# Editing a minibinder against a CBS domain-containing protein

The target is a CBS domain-containing protein from Rhizobium.

Target sequence: MDDAQKTNKPLQTVTRGTFANDVLEIMQRENVSIVVVVDTGAIIGTVTDRDIAMKCLLSGKLPGAITAFDVMTLQPDGCIGKAMRRAELHIME

Starting binder sequence: SIKEFFEEDNEETEKILKVELRIFFKKKKKKYKIKLSDKKIEKKVEIVLAERRKDFKEFEEKVIKALNQ

Computed backbone of the complex, before any changes:
Amino acid sequence: MDDAQKTNKPLQTVTRGTFANDVLEIMQRENVSIVVVVDTGAIIGTVTDRDIAMKCLLSGKLPGAITAFDVMTLQPDGCIGKAMRRAELHIME
Amino acid sequence: SIKEFFEEDNEETEKILKVELRIFFKKKKKKYKIKLSDKKIEKKVEIVLAERRKDFKEFEEKVIKALNQ
């Protein structure tokens, strides 16, 4: 009843294999524009409703045919990849 | 809470990343024929982890900001 007046919405998480249409349903149900993508106990990125809309429009794929991993825009260095790129800078020190 | 969720994930990710960084530096030592002791490798691992902690905090802040919009 008071969900529309909450100042801090609960964090929503999905797995990398969650289809984008299911992510959109979560966003609509929970009235959020962003979810966090987790994989094997780690945060690997985020998905916004803008990410899904833009990816579908640009690729021509339907939201039921693509996953959270396919549409996420952020691989933070909570993800391993950026940390490995930083590690390359320290090889020759 | 959201802060607890991010902190728990950060701790788990650091465990995985530490292992991956050790493998990385040992592989690069062999590839480039560099003299890197295990002690020196551990120092490099900790430097990268410290840089990552800063980036992860910035990421957490961005997510919290987006949730409050």
């Amino acid at each position: 009843m008071d969900d529309a007046q909450k100042t801090n919405k609960p964090l929503q998480t999905v797995t990398r294999g969650t289809f984008a249409n299911d992510v959109l349903e979560i966003m609509q149900r929970e009235n959020v524009s962003i979810v966090v993508v987790v994989d094997t106990g780690a945060i690997i990125g985020t998905v916004t409703d803008r990410d899904i809309a833009m990816k579908c429009l640009l690729s021509g794929k339907l939201p039921g045919a693509i996953t959270a991993f396919d549409v996420m825009t952020l691989q933070p260095d909570g993800c391993i990849g950026k940390a490995m790129r930083r590690a390359e800078l320290h090889i020759m020190e | 809470s959201i802060k607890e969720f991010f902190e728990e994930d950060n701790e788990e990710t650091e465990k995985i990343l530490k292992v991956e960084l050790r493998i990385f530096f040992k592989k690069k030592k062999k590839k480039y024929k560099i003299k890197l002791s295990d002690k020196k490798i551990e120092k490099k691992v900790e430097i990268v982890l410290a840089e990552r902690r800063k980036d992860f905090k910035e990421f957490e802040e961005k997510v919290i900001k987006a949730l409050n919009q």

All structures and effects described here come from computation, and none has been measured in an experiment.

## Proline in place of Ile2, histidine in place of Thr13, glycine in place of Glu60

Near the start of the binder's first helix, Ile2 rests on target Leu11, while Thr13 and, in the second helix, Glu60 have no lasting partner. What follows from changing all three?

Result: The edits are predicted to be harmless, with no real gain, so the starting design remains the incumbent, or best so far. Pro2 keeps the Leu11 contact, and His13 and Gly60 find no partner. Proline probably costs little so near a helix's beginning.

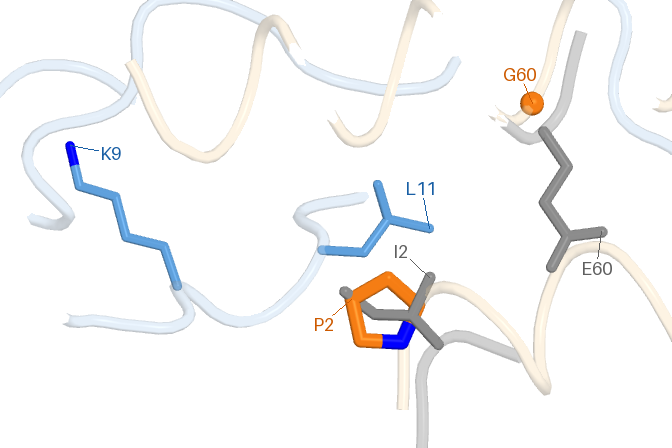
Proline in place of Ile2 and glycine in place of Glu60, with target Lys9 and Leu11; old side chains are gray, new ones orange and target residues blue. Throughout, dashed lines are the polar contacts of just the one model drawn; the text follows the consensus of the predictions, so the two can differ.

## Glutamine in place of Asp9, histidine in place of Thr13, phenylalanine in place of Arg52

Binder Asp9 lies against the target's strand residue Ile43 and hydrogen-bonds to its backbone. Thr13 is free, and Arg52 only grazes target Asp77 and Gly78. How do the replacements compare?

Result: This design comes out ahead in the prediction and becomes the incumbent. Gln9 bonds to the backbones of target Gly41 and Ile43 and packs against Ala42 and Ile43, plausibly because its longer amide can both donate and accept hydrogen bonds. His13 meets target Ile80, and Phe52 meets Cys79. The credit cannot be divided.

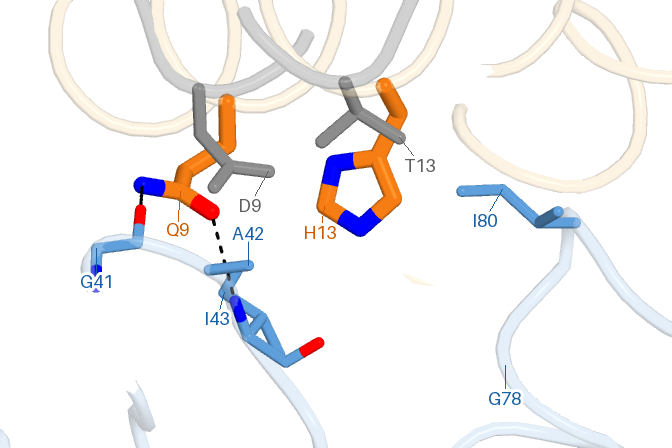
Glutamine in place of Asp9 and histidine in place of Thr13, with target Gly41, Ala42, Ile43, Gly78 and Ile80.

## Isoleucine in place of Phe24 and of Val63

Binder Phe24 spans Met84, Ala87, Glu88 and Ile91 on a target helix. Val63 brushes target Leu11, Ile34, Val36 and Thr46. What does isoleucine do at these sites?

Result: The pair is expected to hurt greatly and is dropped. Binder Ile63 gains contact with target Ile34, but Ile24 keeps only Met84. A short, branched side chain probably cannot cover the helix as a flat ring does.

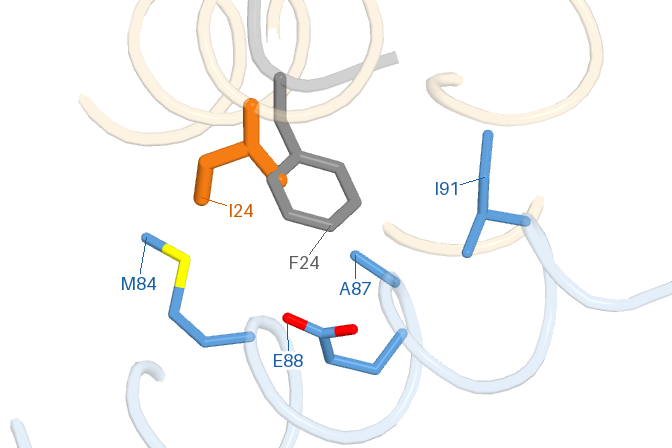
Isoleucine in place of Phe24, with target Met84, Ala87, Glu88 and Ile91.

## Leucine in place of Ile16, glutamine in place of Lys28, methionine in place of Val48, arginine in place of Val63

Binder Ile16 skims target Ile80, Lys28 leans on Ile91, and Val48 sits against Ala83 and Ala87. Val63 lightly meets the patch around target Ile34. How does this combination fare?

Result: It falls far behind in the prediction, and the incumbent stays. No reliable bound arrangement emerges. Methionine may crowd the two alanines, or arginine may put charge on a largely nonpolar patch, but neither is tested alone.

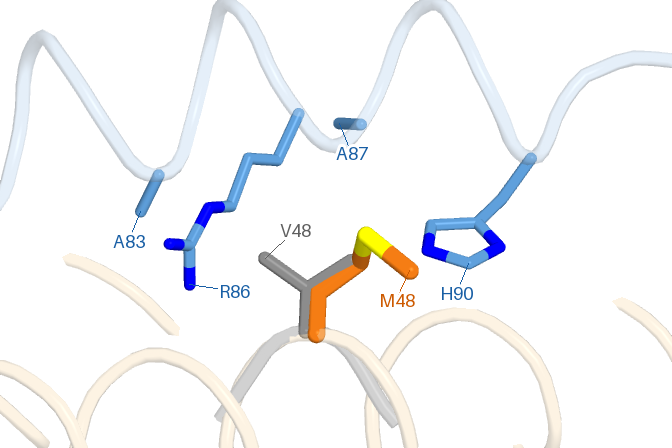
Methionine in place of Val48, overlaid on the earlier design's pose, with target Ala83, Arg86, Ala87 and His90.

## Tyrosine in place of Glu51, glycine in place of Asp55, tyrosine in place of Phe56

In the binder's second helix, Glu51 touches target Arg86 and hydrogen-bonds to His90. Asp55 forms salt bridges with target Lys82 and Arg86, and Phe56 grazes Ile43 and Cys79. What happens when both acids go?

Result: The edits are predicted to be harmful and are set aside. Tyr51 packs against target Lys82, Ala83 and Arg86, and Tyr56 against Pro76, but Gly55 merely brushes Cys79. The added packing apparently does not repay the lost charge pairing, and glycine may also loosen the helix.

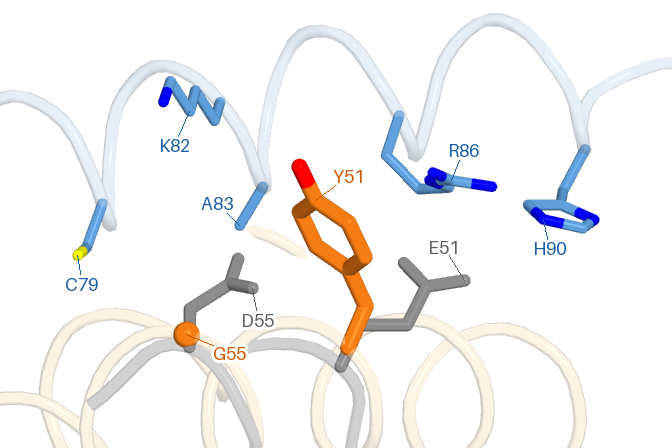
Tyrosine in place of Glu51 and glycine in place of Asp55, with target Cys79, Lys82, Ala83, Arg86 and His90.

## Valine in place of Phe25, methionine in place of Glu51, histidine in place of Phe56, valine in place of Phe59

Binder Phe25 covers target Ala87, His90 and Ile91, while Phe59 covers Ile43, Thr46 and Gln75. Glu51 meets target Arg86 and His90, and Phe56 has only glancing contacts. How much do these side chains matter?

Result: The edits are expected to hurt badly and are discarded. The binder cannot be placed with confidence. Shrinking two well-packed rings to valine probably removes too much nonpolar surface.

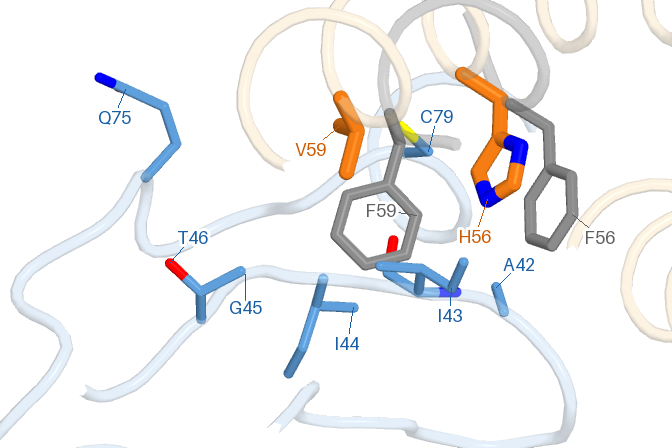
Valine in place of Phe59 and histidine in place of Phe56, with target Ala42, Ile43, Ile44, Gly45, Thr46, Gln75 and Cys79.

## Asparagine in place of Phe6, leucine in place of Phe24 and of Phe25

Binder Phe6 lies on target Leu11 and Ile43, while Phe24 and Phe25 together cover the target helix from Met84 to Ile91. What do an amide and two leucines offer here?

Result: The prediction puts this design far behind the incumbent, which stands. Its position on the target is uncertain. The likely cause is that both ends of the binder's first helix lose aromatic packing at once.

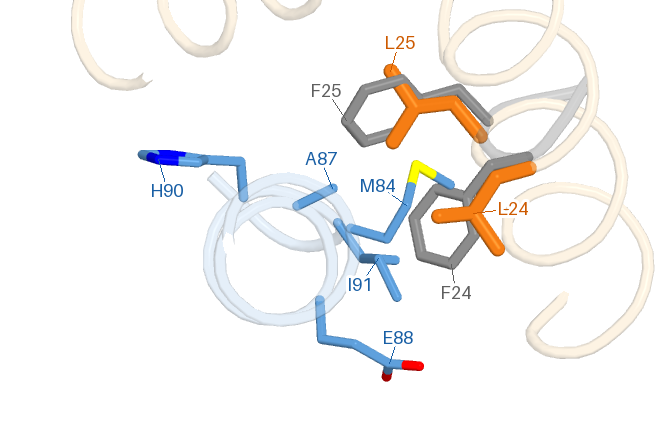
Leucine in place of Phe24 and of Phe25, overlaid on the earlier design's pose, with target Met84, Ala87, Glu88, His90 and Ile91.

## Serine in place of Lys29, leucine in place of Ile34, glycine in place of Glu51, asparagine in place of Leu67

Binder Lys29 is free, and Ile34, in the binder's loop, touches target Met92. Glu51 meets target Arg86 and His90, and Leu67 rests on the target's Leu11, Val32 and Ile34. Where does this set land?

Result: It is predicted to be helpful and becomes the incumbent. Binder Leu34 reaches both Ile91 and Met92. Asn67 keeps target Leu11 and bonds to the backbone of Lys9, the backbone of Gly51 bonds to Arg86, and Ser29 stays free. The wider loop packing and new bonds may each contribute, and the acid at 51 appears dispensable.

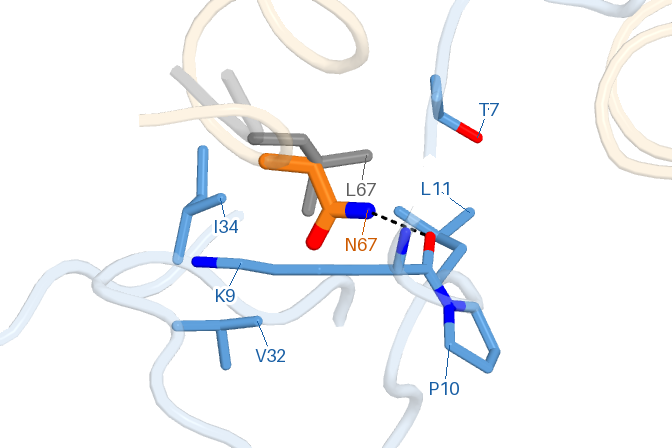
Asparagine in place of Leu67, with target Thr7, Lys9, Pro10, Leu11, Val32 and Ile34.

## Arginine in place of Lys3, isoleucine in place of Glu12

Binder Lys3 just reaches target Gln5, and Glu12 has no steady partner. What effect do these two peripheral edits have?

Result: They are expected to help and are carried forward. Arg3 is free, and Ile12 only skims target Gly41 and Ala42. Binder Phe59 gains target Pro76, while Gly51 loses its bond to Arg86. These small shifts do not explain the gain.

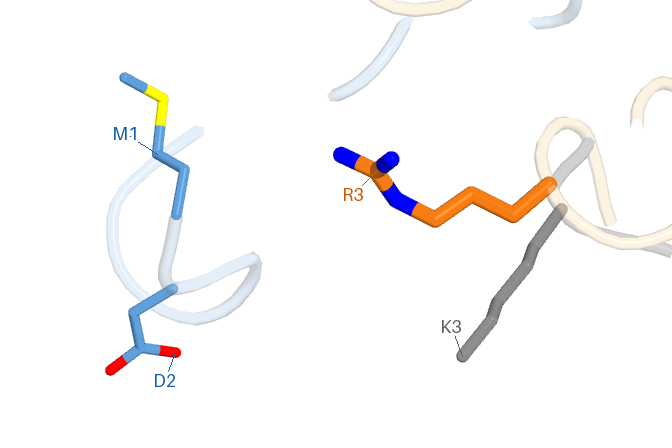
Arginine in place of Lys3, with target Met1 and Asp2.

## Glutamine in place of Lys44, glutamate in place of Ala66, aspartate in place of Asn67

Binder Lys44 hydrogen-bonds to the backbones of target His90 and Glu93. Ala66 touches target Ile34, and Asn67 engages Lys9 and Leu11. What comes of moving toward negative charge?

Result: The set is predicted to be very harmful and is not kept. Gln44 only grazes target His90, and the binder's Tyr32 and Leu34 lose Met92. Glu66 adds a backbone bond with target Ser33, and both it and Asp67 touch target Ile34, but the Lys9 bond disappears. Lysine's reach and charge may suit the exposed carbonyls where the target helix ends.

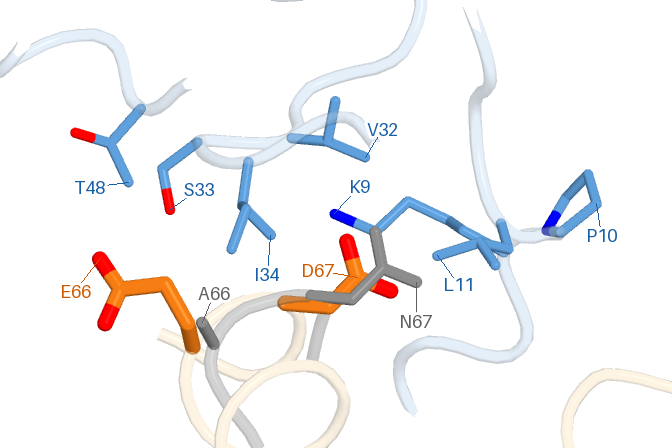
Aspartate in place of Asn67 and glutamate in place of Ala66, with target Lys9, Pro10, Leu11, Val32, Ser33, Ile34 and Thr48.

## Valine in place of Ile12, phenylalanine in place of Lys28, alanine in place of Ile47

Binder Ile12 skims target Gly41 and Ala42, Lys28 leans on Ile91, and Ile47 packs against His90. How does redistributing this bulk play out?

Result: The design comes out far behind in the prediction, leaving the incumbent in place. Val12 meets target Ala42 and Phe28 keeps Ile91, but Ala47 hardly reaches His90. Binder Tyr32 loses Ile91 and Met92, and Leu34 loses Met92, suggesting that packing around the end of the target helix has loosened.

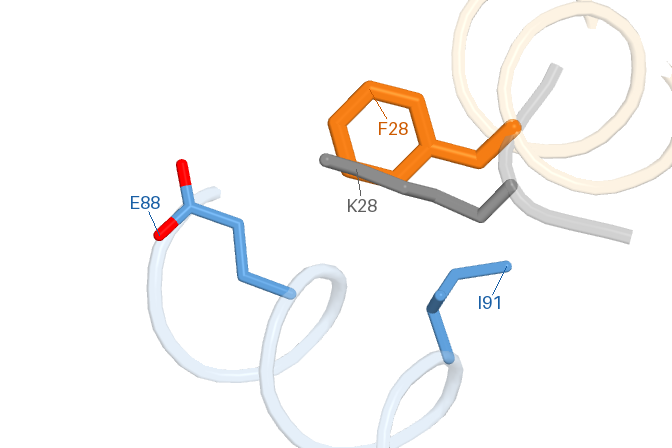
Phenylalanine in place of Lys28, with target Glu88 and Ile91.

## Glutamate in place of Lys31, valine in place of Ala50, glutamate in place of Ala66

Binder Lys31 and Ala50 make no lasting target contact, and Ala66 touches target Ile34. What does glutamate at 66 do in this company?

Result: The prediction puts this design ahead, making it the incumbent. Glu31 and Val50 stay free. Glu66 keeps target Ile34, which Asn67 now also touches, while Phe59 loses Pro76. The contacts offer no clear reason for the gain, but Glu66 is evidently tolerated, which points to positions 44 and 67 for the earlier loss.

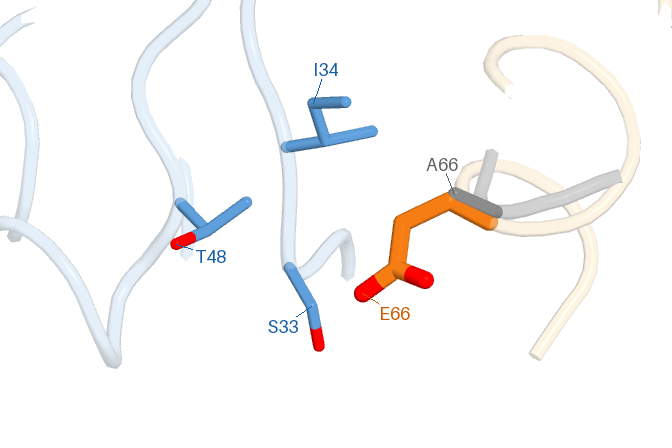
Glutamate in place of Ala66, with target Ser33, Ile34 and Thr48.

## Alanine in place of Glu4, proline in place of Ile16

Both residues belong to the binder's first helix, and neither now holds a steady target contact. Does their identity matter?

Result: The pair is expected to hurt severely and is rejected. No dependable complex is modelled. Proline lacks the backbone NH that a helix needs, so at position 16 it probably kinks the helix that carries much of the interface.

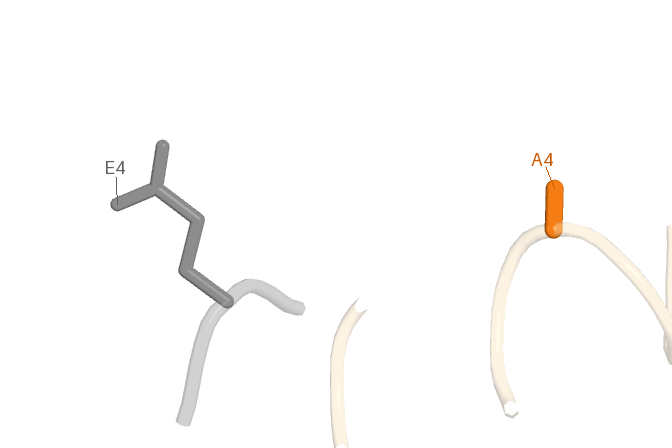
Alanine in place of Glu4, overlaid on the earlier design's pose, with no target residue near enough to draw.

## Arginine in place of Lys15, of Lys27 and of Lys65

None of these binder lysines has a regular partner on the target. What changes with arginine at all three?

Result: The swaps are predicted to be harmless but no better, so the incumbent stays. The arginines are also unpaired, though binder Phe59 regains target Pro76. Keeping the same charge away from the interface presumably alters little.

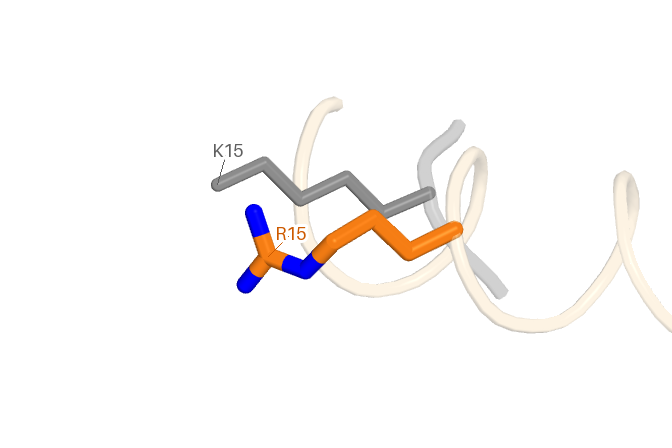
Arginine in place of Lys15, with no target residue near enough to draw.

## Tyrosine in place of Arg3 and of Phe6, leucine in place of Phe24

Binder Arg3 is free, Phe6 lies on target Leu11 and Ile43, and Phe24 spans Met84, Ala87, Glu88 and Ile91. How does leucine fare when Phe25 stays beside it?

Result: This design lands far behind in the prediction and is dropped. Tyr3 is free and Tyr6 keeps both partners, but Leu24 misses target Ile91. Binder Phe25 and Ile47 also lose His90. Although no edit is isolated, the pattern again suggests that position 24 needs its ring.

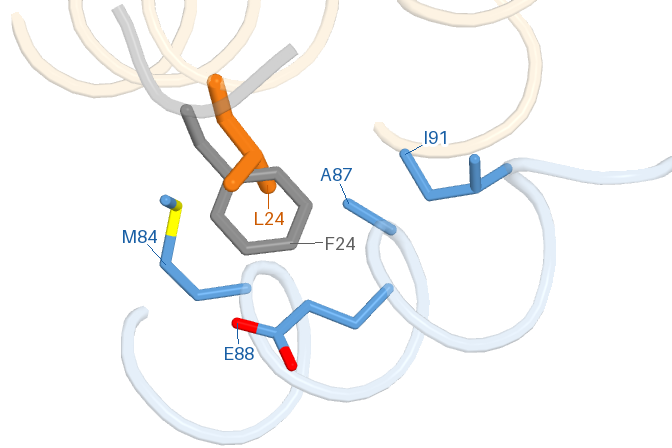
Leucine in place of Phe24, with target Met84, Ala87, Glu88 and Ile91.

## Tyrosine in place of Phe5, phenylalanine in place of Asp55

Binder Phe5 packs against target Leu11 and Ile43. Asp55 touches target Cys79 and pairs with Arg86. What do a hydroxyl and another ring bring?

Result: They are predicted to be strongly harmful, and neither is kept. Tyr5 retains both partners, and Phe55 lies against target Cys79, Lys82 and Arg86, but the salt bridge is gone. Packing seems a poor substitute for that charge pair, though a hydroxyl near nonpolar residues may also carry a cost.

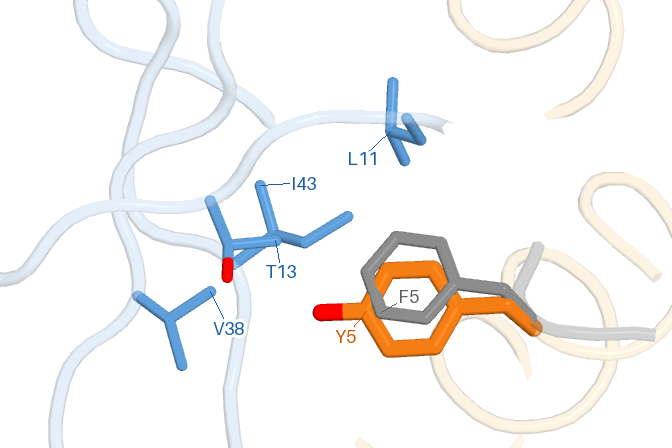
Tyrosine in place of Phe5, with target Leu11, Thr13, Val38 and Ile43.

## Valine in place of His13, glutamine in place of Phe25, asparagine in place of Lys44

In the incumbent, binder His13 bonds to the backbone of target Ile43 and touches Pro76. Phe25 covers target Ala87, His90 and Ile91, and Lys44 bonds to the His90 backbone. What follows from replacing them?

Result: The edits are expected to hurt a great deal and are abandoned. The binder shifts, and Asp55 loses its bridge to target Arg86. Val13 touches Ile80, Gln25 keeps only Ile91, and Asn44 grazes His90 and Ile91. Losing backbone bonds and an aromatic anchor together probably lets the binder slide.

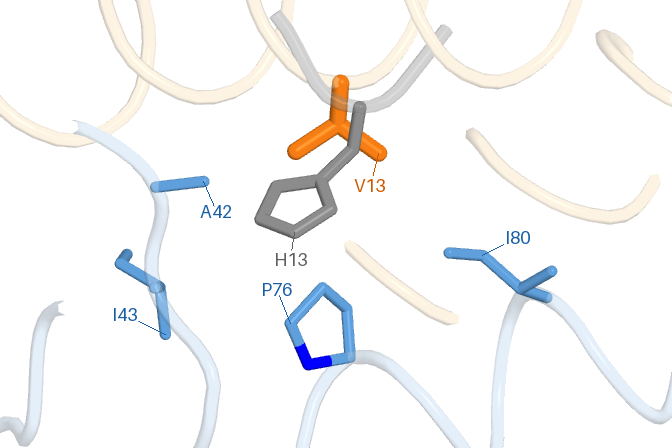
Valine in place of His13, with target Ala42, Ile43, Pro76 and Ile80.

## Isoleucine in place of Phe52, histidine in place of Asp55, methionine in place of Val63

Binder Phe52 and Asp55 both touch target Cys79, and Asp55 also pairs with Arg86. Val63 brushes target Leu11, Ile34, Val36 and Thr46. How does this trio compare?

Result: It comes out far behind in the prediction, and the incumbent holds. Ile52 moves to target Lys82, Ala83 and Arg86, Met63 packs against Ile34 and Thr46, and His55 hydrogen-bonds to Arg86. A neutral bond may not replace the salt bridge, and methionine may crowd its site.

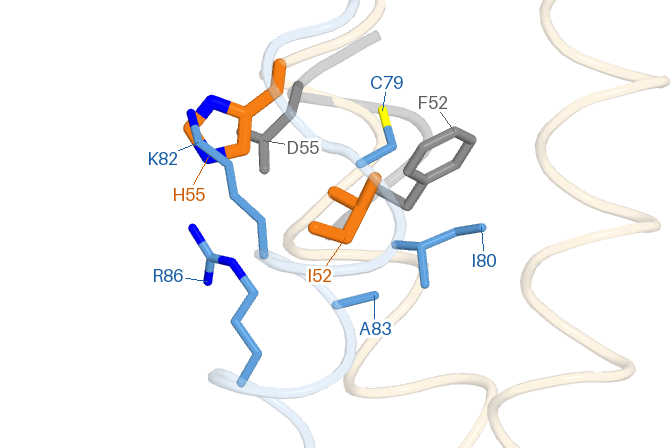
Isoleucine in place of Phe52 and histidine in place of Asp55, with target Cys79, Ile80, Lys82, Ala83 and Arg86.

## The final design

The best design is the one that introduced Glu31, Val50 and Glu66. It also carries Arg3, Gln9, Ile12, His13, Ser29, Leu34, Gly51, Phe52 and Asn67. It comes out far ahead of the start in the prediction, with a confidently modelled interface.

Final binder sequence: SIREFFEEQNEIHEKILKVELRIFFKKKSKEYKLKLSDKKIEKKVEIVLVGFRKDFKEFEEKVIKENNQ

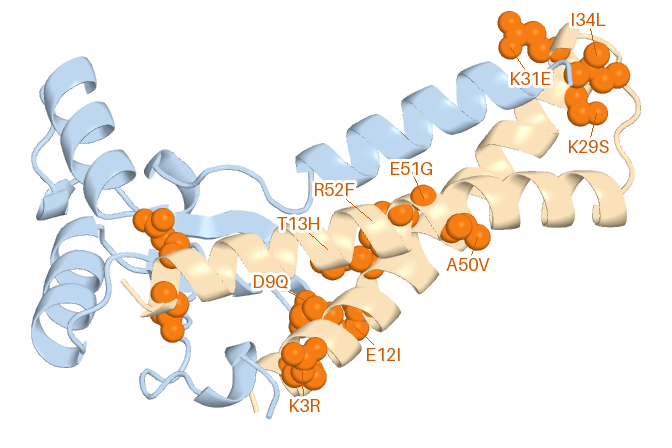
The final complex, with the target pale blue, the binder pale orange and side chains that differ from the start as orange spheres.

## What this target wants from a binder

Because the edits come in groups, preferences at single positions are inferences. Along the target helix from Ala83 to Ile91, the predictions favor broad nonpolar cover: phenylalanine at binder positions 24 and 25, supported by Leu17, Leu21, Ile47 and Val48. Binder Tyr32 and Leu34 extend that cover to target Met92. Around target Leu11, Ile43 and Thr46, they favor keeping the binder's Phe5, Phe6 and Phe59.

The favored polar contacts are binder Gln9 and His13 to the target backbone at Gly41 and Ile43, Asn67 to the backbone of Lys9, and Lys44 to that of His90. An acid at binder position 55 suits target Arg86, with Phe52 nearby on Cys79.

The predictions disfavor designs that shrink the rings at binder positions 24 and 25, remove the charge at 44 or 55, enlarge Val63, or put proline in the middle of the first helix. Extra packing does not by itself improve a design's predicted standing when these anchors are lost.